# Fitting a nanobody to protease B inhibitor 2

A surface that mixes nonpolar side chains with carboxylates poses a chemical problem: a binder must cover the former without leaving the latter stripped of water and short of partners. The site considered here, on protease B inhibitor 2 from the yeast family Saccharomycetaceae, was of this kind, with isoleucine and phenylalanine lying among aspartates and glutamates.

Target sequence: MTKNFIVTLKKNTPDVEAKKFLDSVHHAGGSIVHEFDIIKGYTIKVPDVLHLNKLKEKHNDVIENVEEDKEVHTN

Starting nanobody: EVQLVESGGGLVQPGRSLTLSCAASGSIVSHWLMGWYRQAPGKQRELVAAILSGYIKYADSVKGRFTISRDNAKNSIYLQMNSLRPEDTALYYCARIATNGEGENYWGQGTQVTVSS

Folding the sequences together gives this model.
């Protein structure tokens, strides 16, 4: 099923490289749920973890962190 | 409705430490860019620290002295303030920082930190 991930890019990532990442999300069948202010960070929706892993491999030089947007089990 | 409640402020001597807490409801802190801002008398509100996932940003004036952290189980963020200086005196606000396309941040009511000998 689709899953949301919070992805942050390295602090000094050029806008061109950030755009390439966002384009790759769309090409993988995903979408941008949120674009965060003051940093290059995004909540993305992707079809599955395999698509996420391909994005990480392709853009490994600009990705700082990826965290799954998991449900809080007690909420 | 998003609510942010700060606590932990107080009067302390220079060189001492304080921990500020912010409990959130109506929004999950791990899903959003969260931060601490401060406003000293006569100055504009300024970012102190922000956290999103594993990414942390600090203002230069507090780098190395302040630490932002997140506790997902308590749906809270914290600001550990070490080596406090009189210049750190301000009203400190917890914020859920606006995404592009949102109008303004969501703010708490603030907690006062006063550093005085």
């Amino acid at each position: 099923m689709t899953k949301n991930f919070i992805v942050t890019l390295k602090k000094n990532t050029p806008d061109v490289e950030a755009k390439k990442f966002l384009d790759s999300v769309h090409h993988a069948g995903g979408s941008i749920v949120h674009e965060f202010d003051i940093i290059k960070g995004y909540t993305i929706k992707v079809p599955d973890v395999l698509h996420l892993n391909k994005l990480k491999e392709k853009h490994n030089d600009v990705i700082e962190n990826v965290e799954e947007d998991k449900e809080v089990h007690t909420n | 409705e998003v609510q942010l409640v700060e606590s932990g402020g107080g009067l302390v001597q220079p060189g001492r430490s304080l921990t500020l807490s912010c409990a959130a409801s109506g929004s999950i802190v791990s899903h959003w860019l969260m931060g601490w801002y401060r406003q000293a008398p006569g100055k504009q509100r300024e970012l102190v620290a922000a956290i999103l996932s594993g990414y942390i940003k600090y203002a230069d004036s507090v780098k190395g002295r302040f630490t932002i952290s997140r506790d997902n189980a308590k749906n809270s963020i914290y600001l550990q303030m070490n080596s406090l200086r009189p210049e750190d005196t301000a009203l400190y606000y917890c914020a859920r920082i606006a995404t592009n396309g949102e109008g303004e941040n969501y703010w708490g009511q603030g907690t006062q930190v006063t550093v005085s000998s």

All structures and effects on binding described here were computed, and none was tested by experiment. Each step made one substitution in the parent, meaning the best design up to that point. Residues were numbered sequentially along each chain, without an antibody numbering scheme.

## Nonpolar contacts of CDR2 and CDR1

With L52M in CDR2, predicted binding came out far weaker than for the parent. The leucine had rested against target I6, T8, F36 and I39, a largely nonpolar patch. The methionine variant could not be placed reliably on the target, so its contacts were unknown. A flexible, unbranched chain may have filled this space less well than leucine.

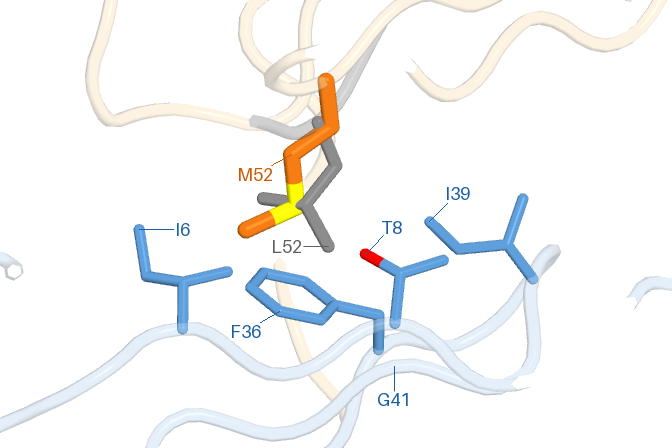
L52M is shown near target I6, T8, F36 and I39, with the old side chain in gray, the new one in orange and target residues in blue. Dashes in these pictures mark polar contacts in a single prediction; a bond that most other predictions lack is treated as absent in the text.

After W32T in CDR1, affinity was expected to fall sharply. The tryptophan had lain against target H34, and the variant gave no dependable model of the complex. Threonine was probably too small to replace the broad face of the indole ring.

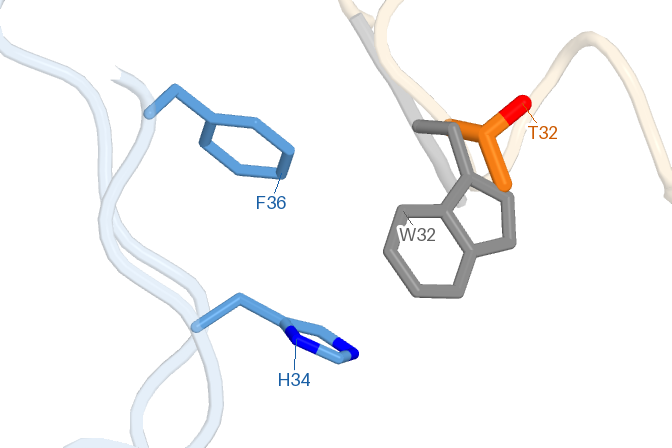
W32T is shown beside target H34 and F36.

## CDR3 along a target strand

The modeled interaction of the N100S variant kept about the strength of the parent's. Asparagine had touched target E35 and hydrogen-bonded to it through both side chain and backbone. Serine retained only the bond between backbones, suggesting that the asparagine side chain had added little.

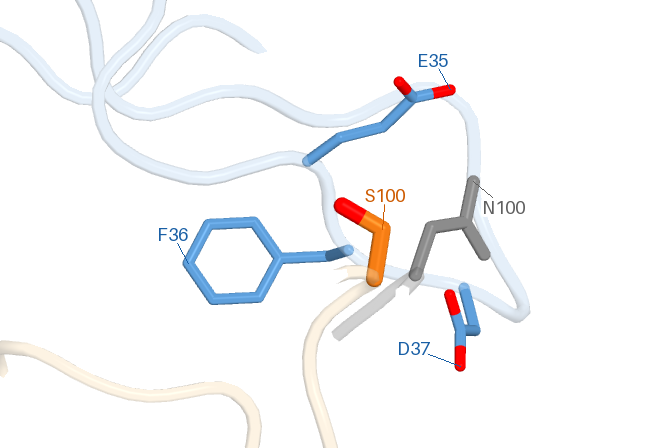
N100S is shown with target E35, F36 and D37.

The N100T variant was predicted to bind about as tightly as the parent. Threonine preserved the backbone pairing and contact with target E35, and formed hydrogen bonds to the E35 backbone and to target D37. Such bonds can bring little net gain because they replace bonds to water.

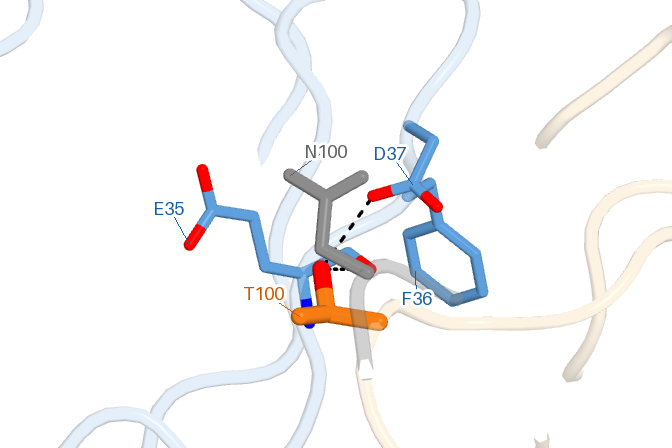
N100T appears alongside target E35, F36 and D37.

With N100Y, computed binding came out about equal to the parent's. Tyrosine leaned on target E35 and kept the backbone pairing, but lacked asparagine's side-chain hydrogen bond. The position seemed to accept a large neutral residue as readily as a small one.

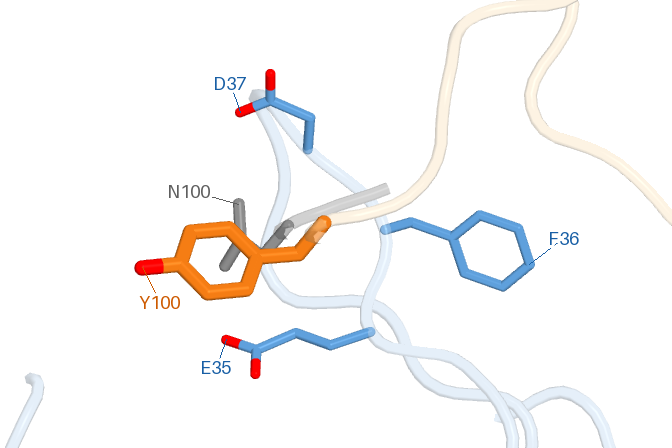
Target E35, F36 and D37 are drawn around N100Y.

Following N100K, affinity was expected to increase, and this variant became the parent. Lysine kept the backbone pairing, lay against target E35 and D37, and replaced the neutral hydrogen bond to E35 with a salt bridge. Because serine, threonine and tyrosine had made little difference, positive charge was the likeliest source of the gain.

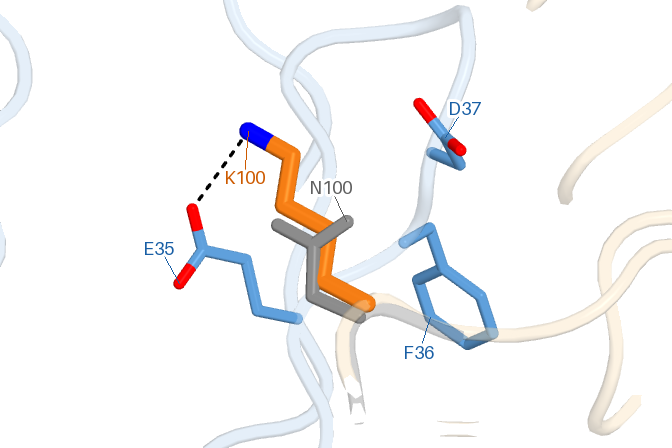
N100K is shown next to target E35, F36 and D37.

## CDR1 between acidic and nonpolar surfaces

The I28L variant retained roughly the parent's predicted binding strength. Binder I28 had touched target V72 in the starting model but met target E71 in this parent. Leucine made the same contact, so the position of the side-chain branch appeared unimportant.

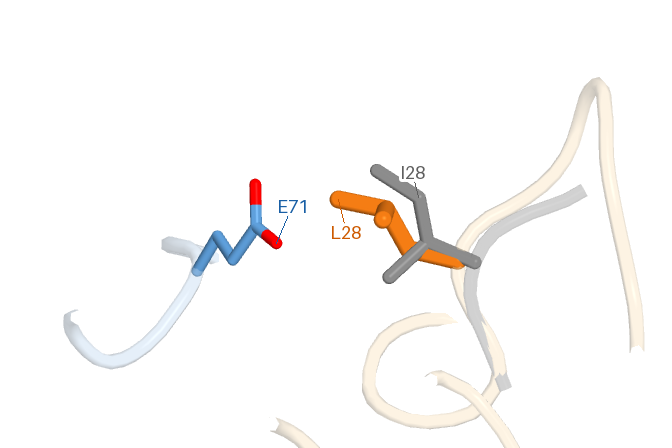
I28L is shown beside target E71.

The H31S variant was predicted to bind more tightly than the parent and was carried forward, together with N100K. Histidine had hydrogen-bonded to target D69 and touched both D69 and E71. Serine kept the D69 bond and the E71 contact while adding a hydrogen bond to the E71 backbone. Nearby, the backbone of binder I28 gained a hydrogen bond to target E71, and binder W32 gained both a hydrogen bond and close contact with it. The smaller residue may have let the whole loop settle closer.

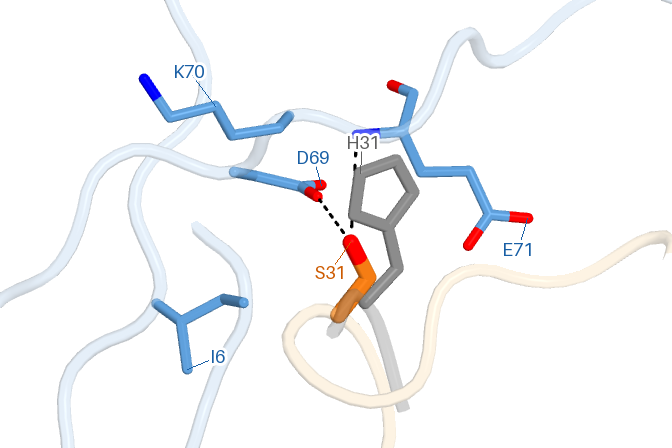
H31S appears with target I6, D69, K70 and E71.

With L33H, modeled binding came out far weaker than for the parent. Leucine had nestled among target F36, I38 and I39, whereas the variant had no trustworthy bound arrangement. Burying a polar imidazole among these nonpolar groups would probably have been costly.

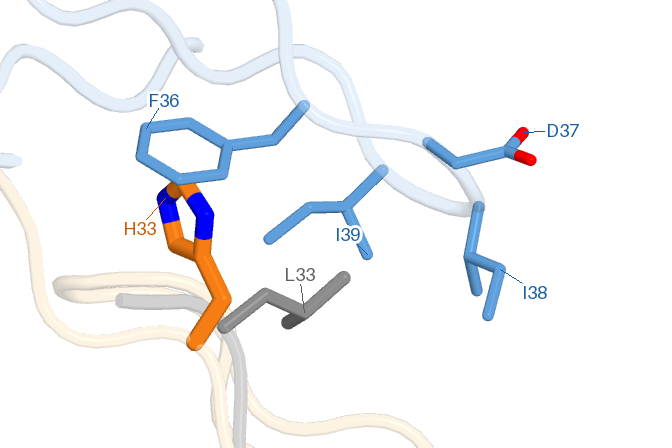
The L33H variant is laid onto the parent's pose, near target F36, D37, I38 and I39.

After L33F, affinity was expected to drop steeply. Phenylalanine reached the same target residues as leucine, F36, I38 and I39, but binder W32 no longer lay against target E71, and framework L47 of the binder lost target I38. The ring may have pushed neighboring contacts apart, in which case hydrophobicity could not compensate for a poor fit.

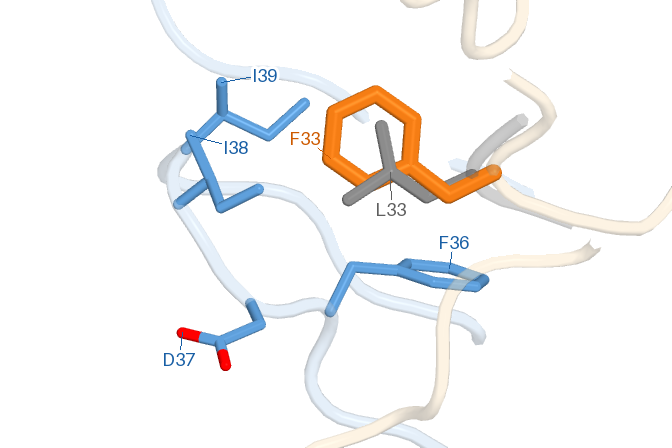
L33F is shown among target F36, D37, I38 and I39.

## Around the target's F36 and its adjoining loop

The computed interaction of the K100T variant lost much of its strength against the parent. Threonine kept the backbone pairing and contact with target E35 and added a hydrogen bond to its backbone, but gave up the salt bridge and the contact with target D37. Binder K57 and I97 also lost touch with target I38. Threonine had earlier matched asparagine, but here it displaced lysine in a different parent. The result supported a role for charge, although the lost I38 contacts may have contributed.

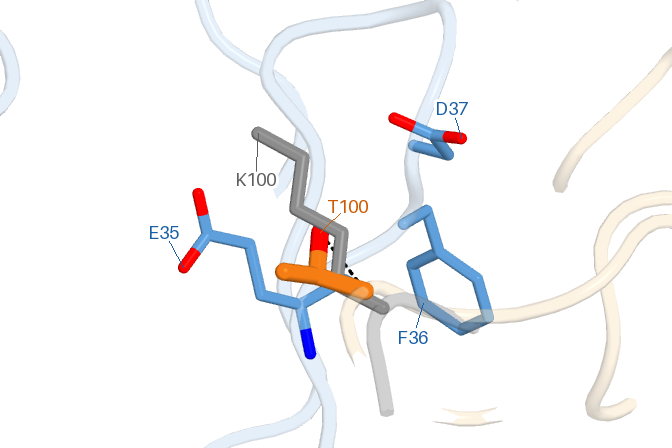
K100T is drawn with target E35, F36 and D37.

The L52F variant was predicted to bind far less tightly than the parent. Phenylalanine retained leucine's contacts with target I6, T8, F36 and I39 and extended to G41 and Y42. Binder K57 traded its packing against target I38 for a hydrogen bond to that residue's backbone, binder L47 lost I38, and binder I28 lost its bond to target E71. The extra bulk seemed to disturb the fit elsewhere. Together with L52M, this suggested a space suited to leucine's particular shape.

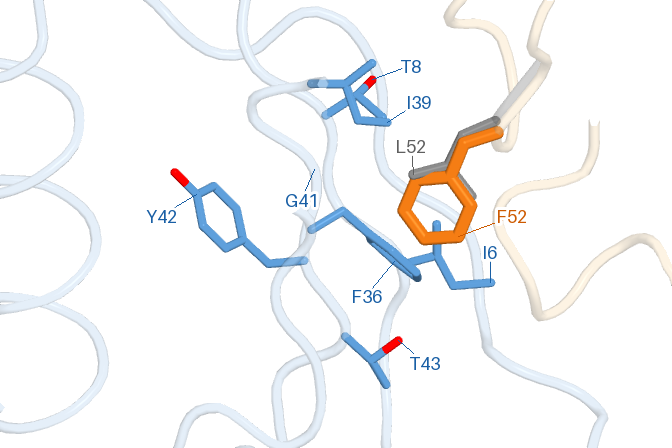
L52F is shown with target I6, T8, F36, I39, G41 and Y42.

With L33Y, predicted binding came out far weaker than for the parent. No reliable complex emerged to show what became of leucine's contacts with target F36, I38 and I39. All the rings tried here had fared badly whatever their polarity, pointing to shape or size as a shared difficulty.

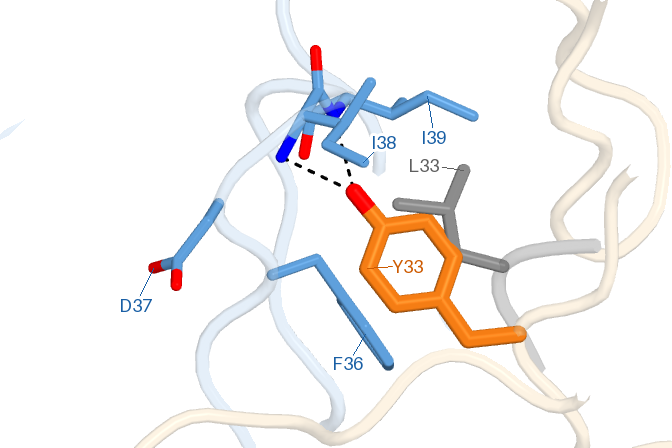
L33Y appears near target F36, D37, I38 and I39.

## CDR2 on the target's sheet

Following S53Y, affinity was expected to decrease. Serine had touched target E67 and hydrogen-bonded to both N65 and E67. Tyrosine lay against target I6 and E67 and bonded to the E68 backbone instead, while the salt bridge from binder R70 to target E67 disappeared. The new contacts apparently did not repay the loss of this polar network.

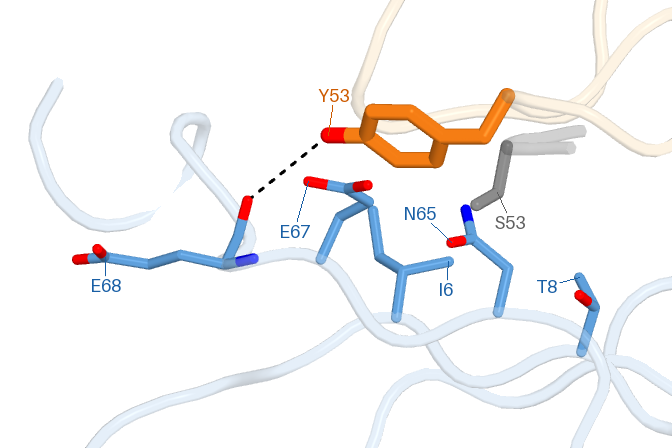
S53Y is shown with target I6, T8, N65, E67 and E68.

The modeled interaction of the G54R variant stayed about as strong as the parent's. Glycine had only grazed target E64 and N65. Arginine rested against N65 without forming a salt bridge; binder Y55 gained contact with target E64, and binder I28 lost its bond to target E71. Merely placing a positive charge near an acidic residue did not seem sufficient.

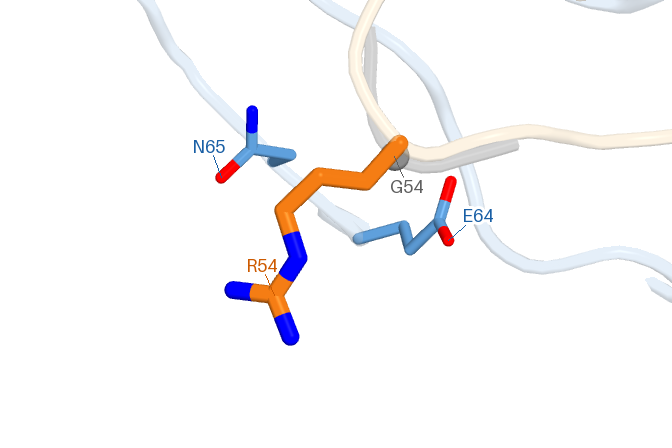
G54R is drawn beside target E64 and N65.

The Y55V variant was predicted to bind more tightly than the parent and replaced it. Tyrosine had contacted target T8, K11 and I39. Valine kept T8 and I39 and exchanged K11 for target E64, while binder L33 and K57 both lost contact with target I38. A compact side chain may have sat more comfortably here, but the contacts alone did not explain the gain.

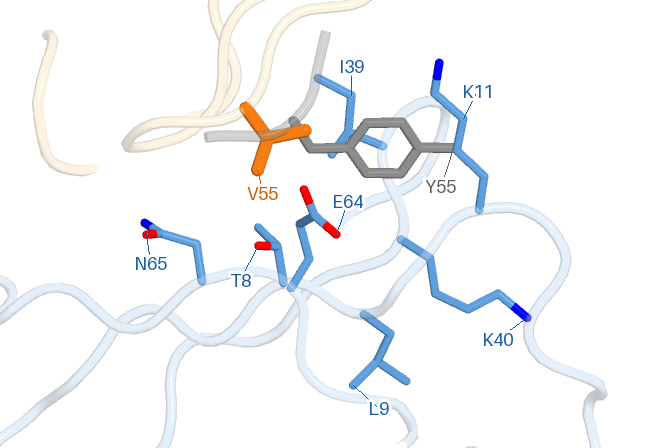
Y55V appears among target T8, K11, I39 and E64.

## The carboxylates facing CDR3

With K100R, computed binding came out about equal to the parent's, and lysine was retained. Arginine preserved the backbone pairing, contact and salt bridge with target E35 and added a salt bridge to target D37. Sharing the same positive charge with another carboxylate apparently offered no further benefit.

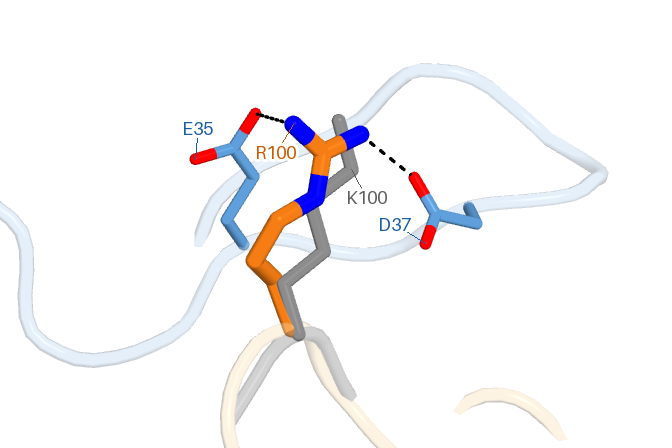
K100R is shown with target E35 and D37.

## What the target favored

The best design carried H31S, Y55V and N100K. It was predicted to bind far better than the starting nanobody, and its interface was modeled with confidence.

Final nanobody: EVQLVESGGGLVQPGRSLTLSCAASGSIVSSWLMGWYRQAPGKQRELVAAILSGVIKYADSVKGRFTISRDNAKNSIYLQMNSLRPEDTALYYCARIATKGEGENYWGQGTQVTVSS

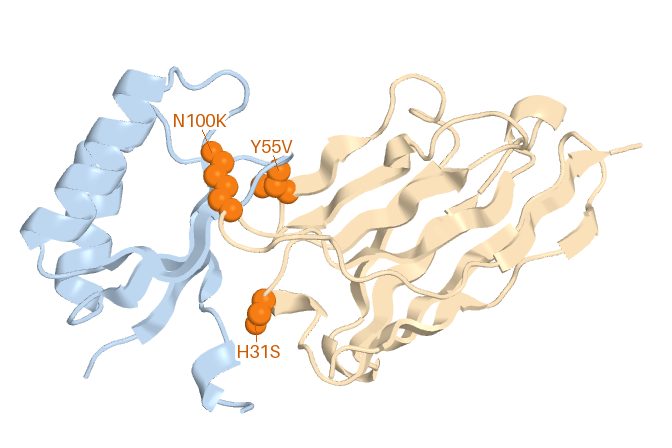
The whole final complex is shown with the target in pale blue, the binder in pale orange and the side chains that differ from the start as orange spheres.

On the nonpolar patch around target F36 and I39, the predictions favored compact, branched side chains: leucine at binder positions 33 and 52, and valine at 55. They also favored keeping the large W32 against target H34 and E71. Binder L47, K57, I97 and T99 supplied further contacts, but were never varied.

At the acidic margins, the predictions favored serine at binder positions 31 and 53, the former hydrogen-bonded to target D69 and E71 and the latter to N65 and E67, with binder R70 also pairing with E67. Binder position 100 did best with lysine or arginine, combining backbone pairing with a salt bridge to target E35. Binder positions 28 and 54 tolerated the substitutions tried without benefiting.

The models argued against rings at binder position 33, methionine or phenylalanine at 52, threonine at 32, tyrosine at 53, and removal of the charge at 100. Overall, they favored side chains that fitted the available space and complemented nearby charge over those that simply touched more of the target.